The target is a toxin of the RelE/ParE family, from a type II toxin-antitoxin system in Rhodobacterales bacteria. The site of interest lies mostly on helices, with contributions from strand and loop residues, and the binder is a 120-residue nanobody. Every structure and outcome here is computed, not measured.

Target sequence: MKVLLTATAEECLRAIWNHDRHYSETLADGFQRDIDRFMRDMIGDNPEIGHVWHAPRGIRRLIFRKRHNIFYVVRDGSAWILFIFDGRMDINQQIAEAGLDVETLIGRPDV

Starting nanobody: EVQLVESGGGLVQAGGSLRLSCAASGFTIRHYIMYWYRQAPGKEREWVAAIFSVGLTQYADSVKGRFTISRDNSKNTVYLQMNSLKPEDTAVYYCNVFIFLSSGGFANYWGQGTQVTVSS

Residues are numbered sequentially along each chain, with no antibody numbering scheme. Each trial makes one or two swaps in the template, meaning the best design so far. The first template is the starting nanobody, which the modelling cannot place on the toxin with any certainty.

The first trial is Tyr32Met + Tyr35Arg, and its predicted interface is likely worse than the template's. Both swaps remove aromatic rings from the binder's CDR1, and the second adds a positive charge. Neither design has a reliable position on the target, so there are no contacts to explain the result. The starting sequence stays.

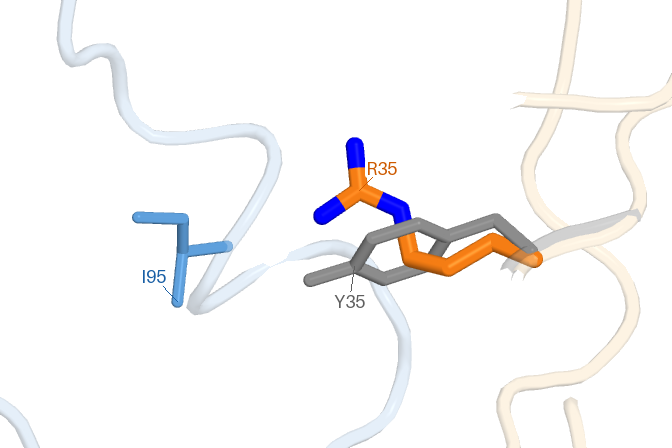
Tyr35Arg near target Ile95, with the old binder laid onto the new pose; the old side chain is gray, the new one orange and the target's residues blue. Throughout, dashed lines are the polar contacts of just the one model drawn; only those that persist from model to model count as bonds in the text.

Once Ile33Arg is made, the modelled interaction is undermined. This swap, also in CDR1, trades a compact hydrophobic side chain for a long, charged one. The placement is again uncertain before and after, so the cause is unknown, and the swap is dropped.

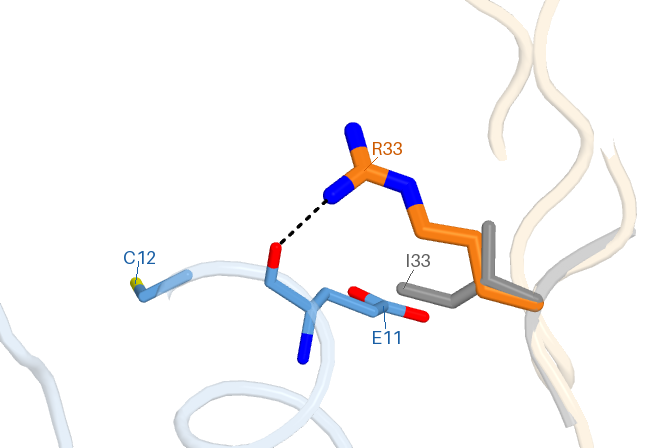
Ile33Arg with target Glu11 and Cys12, the old binder laid onto the new pose.

When Leu56Ile is introduced in CDR2, predicted binding improves greatly. The nanobody now settles into a defined position, with Ile56 against the target's Phe83, Phe85, Gln94 and Leu100. That largely hydrophobic patch is a natural partner for an aliphatic side chain. Yet leucine is similarly greasy and differs only in where it branches, so shape presumably matters, although there is no trustworthy leucine model to compare. The Ile56 design becomes the template.

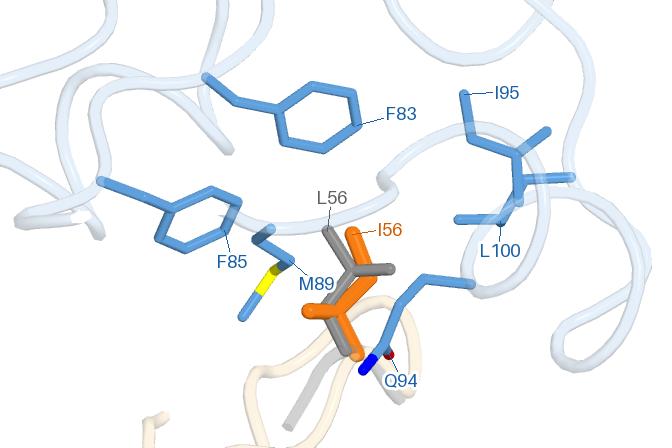
Leu56Ile among target Phe83, Phe85, Met89, Gln94, Ile95 and Leu100.

With Ile56Met + Phe106Val, the binder is expected to bind about as before. Met56 reaches the same target residues as isoleucine, perhaps because its flexible chain can adapt to the patch. In CDR3, Val106 still lies against the target's Trp17 and Arg21, as the phenylalanine did, while the binder's Phe98 shifts from those two to target Arg14. The pair is tolerated, though one swap could be offsetting the other, and the template is unchanged.

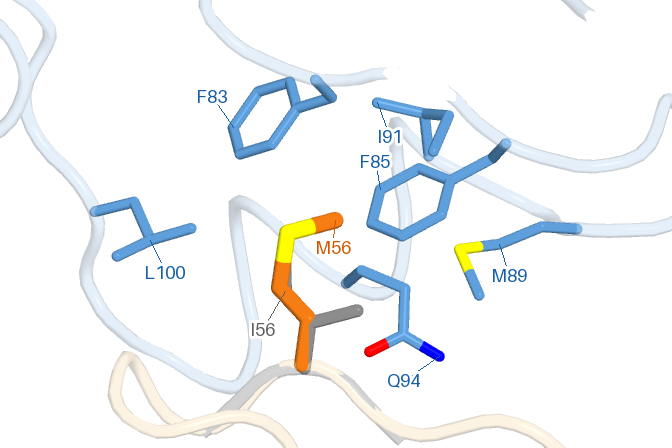
Ile56Met with target Phe83, Phe85, Met89, Ile91, Gln94 and Leu100.

Ser53Asn severely undermines the computed interaction. In the template, this CDR2 serine hydrogen-bonds to the target's Glu11 through both its backbone and its side chain. Asparagine can donate hydrogen bonds too, but it is larger and holds its donor farther out, which may spoil a close fit. The variant has no dependable placement, and serine stays.

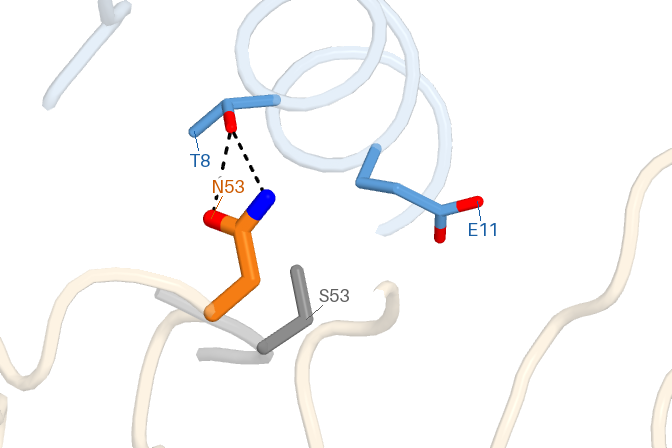
Ser53Asn beside target Thr8 and Glu11.

Tyr32Asn + Asn108Gln seems to make little difference to predicted binding. The binder's Tyr32 only grazes target Glu11, and Asn32 makes no lasting contact. In CDR3, Asn108 just brushes target Arg21, whereas the longer Gln108 forms a hydrogen bond with it. That bond brings no net gain in this pairing, and neither swap is kept.

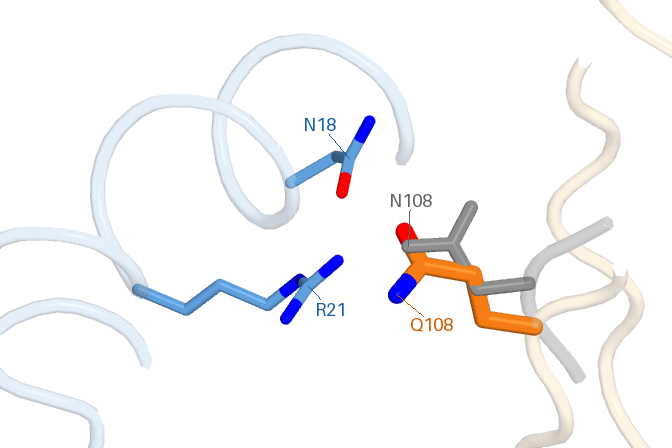
Asn108Gln near target Asn18 and Arg21.

For Phe52Ser, the predicted interface is likely far worse than the template's. The CDR2 phenylalanine rests on the target's Glu11, Cys12, Ala15 and Phe85, bridging a helix and a strand. Small, polar serine cannot cover that surface, which probably explains why the model no longer settles on a position. Phe52 remains.

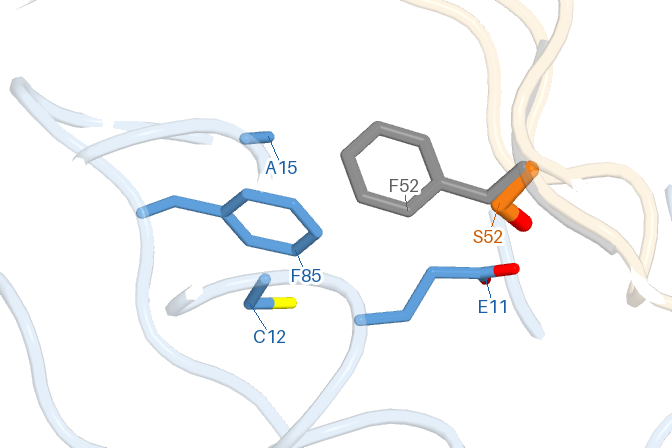
Phe52Ser laid onto the earlier design's pose, with target Glu11, Cys12, Ala15 and Phe85.

Once Phe52Leu is made, the modelled interaction is sharply weakened, and the placement becomes uncertain. Leucine keeps the position hydrophobic, but it is shorter than phenylalanine and has no flat face. Taken with the serine result, this suggests that spanning the target's Cys12, Ala15 and Phe85 takes the reach and shape of a ring. The swap is discarded.

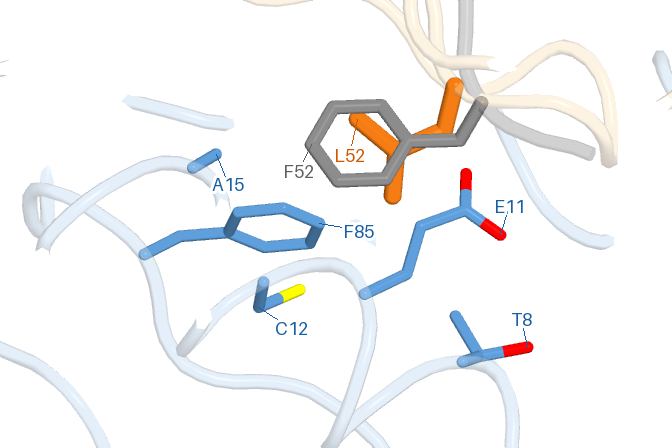
Phe52Leu with target Thr8, Glu11, Cys12, Ala15 and Phe85.

When Ile56His is introduced, predicted binding falls steeply. Isoleucine's fit against the target's Phe83, Phe85, Gln94 and Leu100 gives way to a complex that cannot be reliably modelled. Histidine's rigid, polar ring has nitrogens that need hydrogen-bond partners, and this mostly nonpolar patch probably offers too few. The template keeps Ile56.

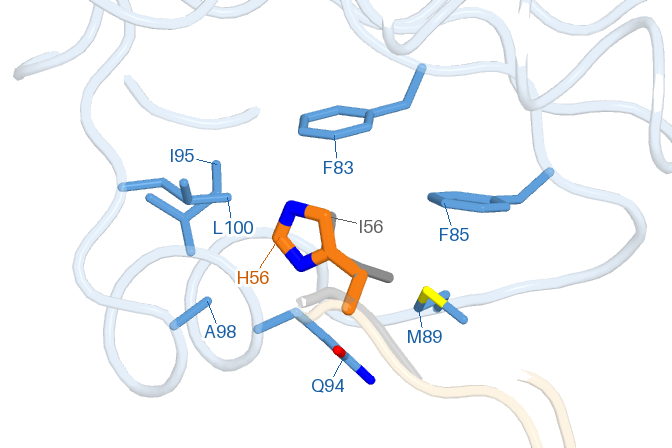
Ile56His laid onto the earlier design's pose, with target residues including Phe83, Phe85, Gln94 and Leu100.

With Ser53Asp, the binder is expected to bind far less readily. The swap removes the hydroxyl that bonds to the target's Glu11 and puts a negative charge in its place, so repulsion is plausible. But neutral asparagine also leaves the binder without a clear position, so the extra size may matter as well. Serine is retained.

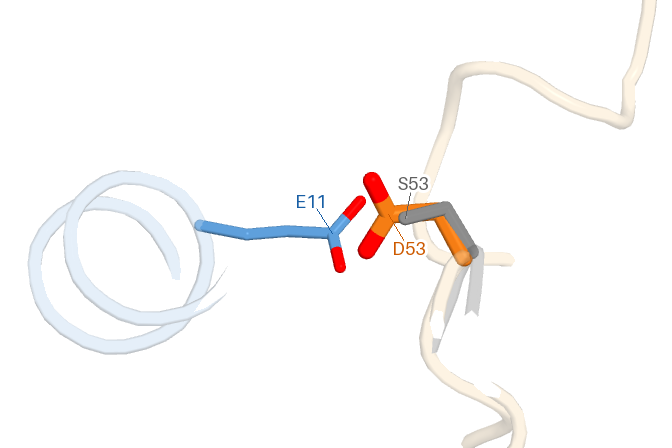
Ser53Asp laid onto the earlier design's pose, next to target Glu11.

Phe52Tyr + Asn108Asp reinforces the computed interaction. Tyr52 preserves the aromatic ring and sits on the same target residues, Glu11, Cys12, Ala15 and Phe85. Asp108 turns a glancing contact with target Arg21 into a salt bridge. That charge pair is an appealing explanation, but neither swap is tested alone, so the credit belongs to the two together. Both go into the template.

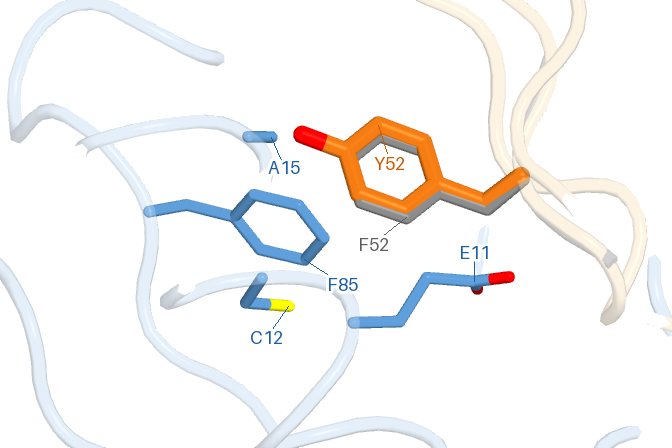
Phe52Tyr against target Glu11, Cys12, Ala15 and Phe85.

Val54Asn seems to hurt predicted binding badly. The CDR2 valine nestles against the target's Thr8 and Leu100, and with asparagine there is no longer a convincing arrangement. The two side chains are close in size, which points to polarity: an amide gives up favorable contacts with water when it is pressed against a nonpolar surface. Valine stays.

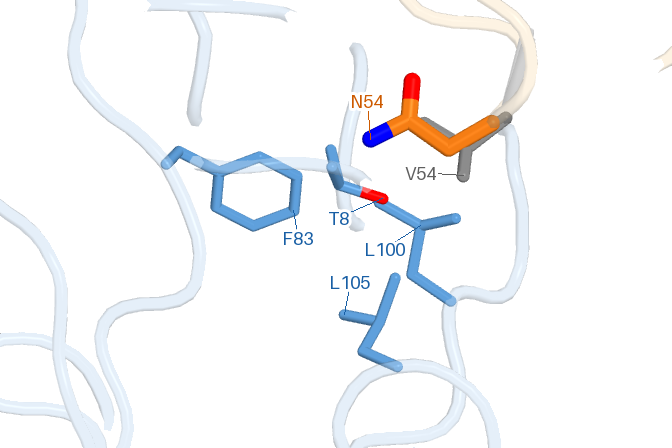
Val54Asn laid onto the earlier design's pose, with target Thr8, Phe83, Leu100 and Leu105.

For Ile56Thr, the predicted interface is likely much worse than the template's, and its geometry is in doubt. In the current template, Ile56 touches the target's Phe83, Phe85 and Leu100. Threonine branches at the same carbon but is smaller and carries a hydroxyl. Since unbranched methionine is tolerated in its paired trial, the position appears to need nonpolar bulk that fits the patch, and branching alone does not supply it. The swap is not kept.

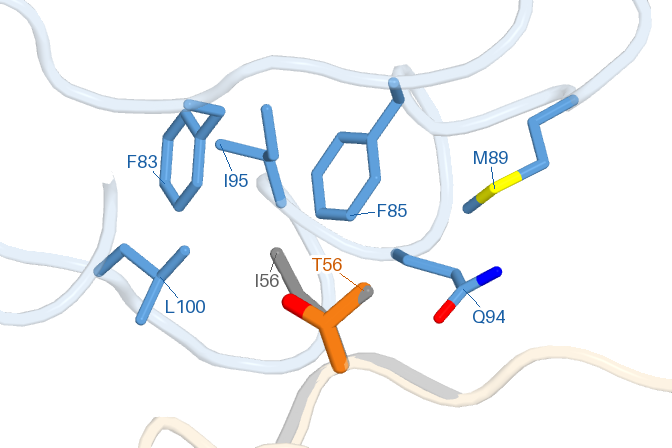
Ile56Thr laid onto the earlier design's pose, with target residues including Phe83, Phe85 and Leu100.

Once Val54Gln is made, the modelled interaction is greatly undermined. Glutamine reaches farther than asparagine but ends in the same polar amide, and it too leaves the binder's position unresolved. It is probably a poor substitute for valine's methyl groups against the target's Thr8 and Leu100. The template stands.

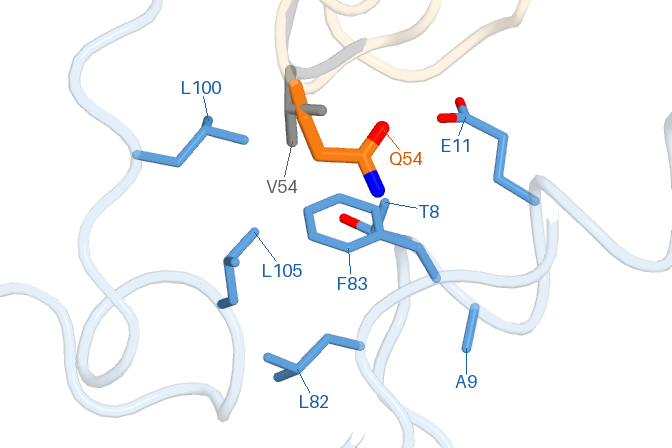
Val54Gln laid onto the earlier design's pose, with target residues including Thr8, Phe83, Leu100 and Leu105.

When Ser53His is introduced, predicted binding is much weaker. Histidine could in principle bond to the target's Glu11, as serine does, yet no well-defined complex emerges. Neutral amide, acid and ring now all give the same result here, and all are larger than serine. The simplest inference is that this spot needs a small hydrogen-bond donor, and Ser53 remains.

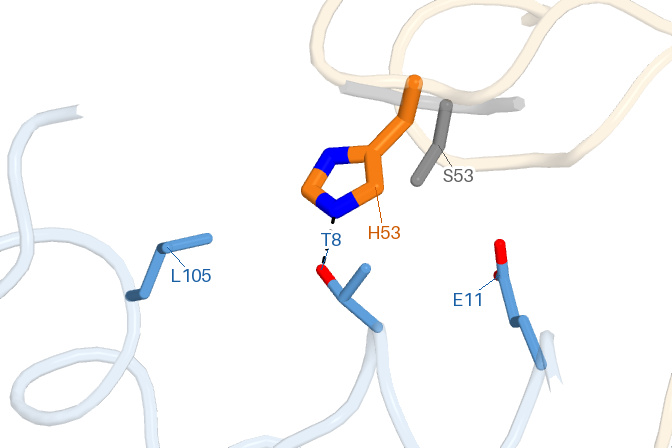
Ser53His with target Thr8, Glu11 and Leu105.

With Gln58Tyr, the binder is expected to bind far less readily. In CDR2, Gln58 leans on the target's Met89, whereas Tyr58 lies against Phe85, Arg88 and Ile91 instead. Those look like reasonable neighbors for an aromatic ring, so the contacts do not account for the drop. Touching more of the target is no guarantee of a better design, and glutamine stays.

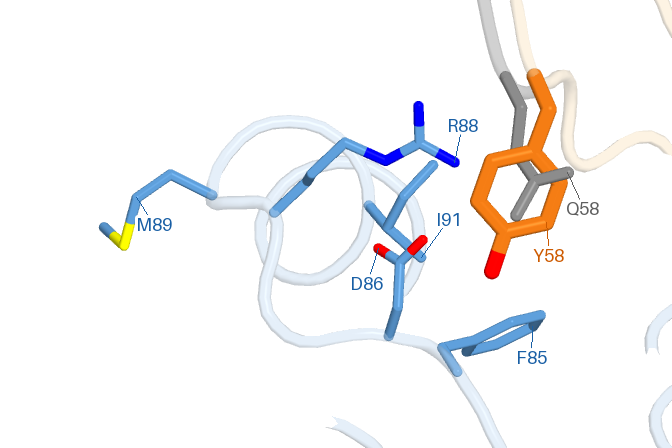
Gln58Tyr among target Phe85, Asp86, Arg88, Met89 and Ile91.

Val54Phe reinforces the computed interaction. Valine touches the target's Thr8 and Leu100, while the ring keeps Thr8, gives up Leu100 and reaches Glu11, Phe83 and Phe85. Elsewhere, the binder's Tyr35 gains a hydrogen bond to target Asn18. Given the results with the two amides, this position seems to prefer nonpolar side chains and to have room for one that meets the target's aromatic pair. The swap is kept.

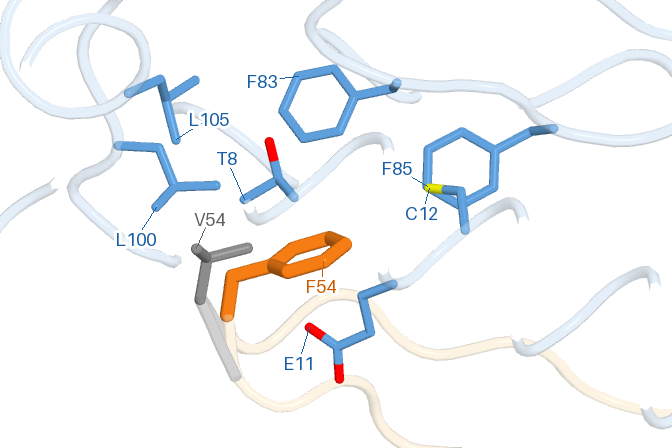
Val54Phe with target residues including Thr8, Glu11, Phe83, Phe85 and Leu100.

That last template is the best design overall. It carries Phe52Tyr + Val54Phe + Leu56Ile + Asn108Asp, has a confidently modelled interface, and is predicted to bind far better than the starting nanobody.

Final nanobody: EVQLVESGGGLVQAGGSLRLSCAASGFTIRHYIMYWYRQAPGKEREWVAAIYSFGITQYADSVKGRFTISRDNSKNTVYLQMNSLKPEDTAVYYCNVFIFLSSGGFADYWGQGTQVTVSS

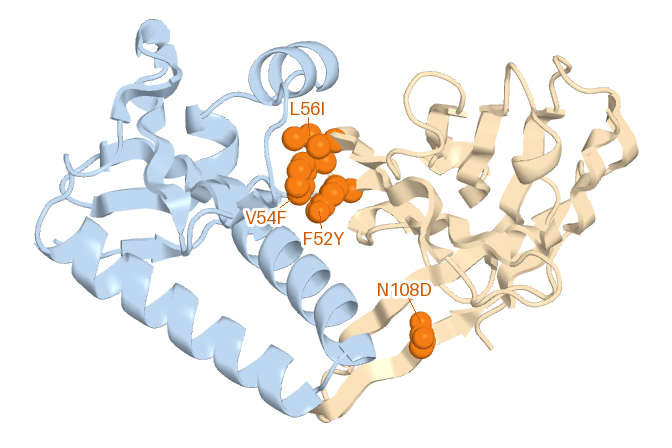
The whole final complex, with the target pale blue, the binder pale orange and the side chains that differ from the start as orange spheres.

The predictions favor a binder whose CDR2 covers the target's Phe83 and Phe85 and the neighboring helix with well-fitted, largely nonpolar side chains. They favor an aromatic ring at binder position 52, over target Cys12 and Ala15, and phenylalanine at 54. Between these belongs a small serine at 53, hydrogen-bonded to target Glu11. Position 56 suits isoleucine, and possibly methionine, while the backbone of the binder's Thr57 bonds to target Gln94.

The other loops extend the modelled interface. In CDR1, Ile33 rests on target Glu11 and Ala15, and Tyr35 bonds to Asn18. In CDR3, Phe98, Phe100 and Phe106 between them cover the target's Arg14, Trp17, Asn18 and Arg21, though valine at 106 is tolerated alongside Met56. Aspartate at 108 pairs with target Arg21 and is favored together with Tyr52.

The predictions argue against serine or leucine at 52, the larger side chains tried at 53, amides at 54, leucine or polar residues at 56, and tyrosine at 58. Above all, they favor matching shape as well as hydrophobicity in CDR2, where even leucine and isoleucine are not interchangeable.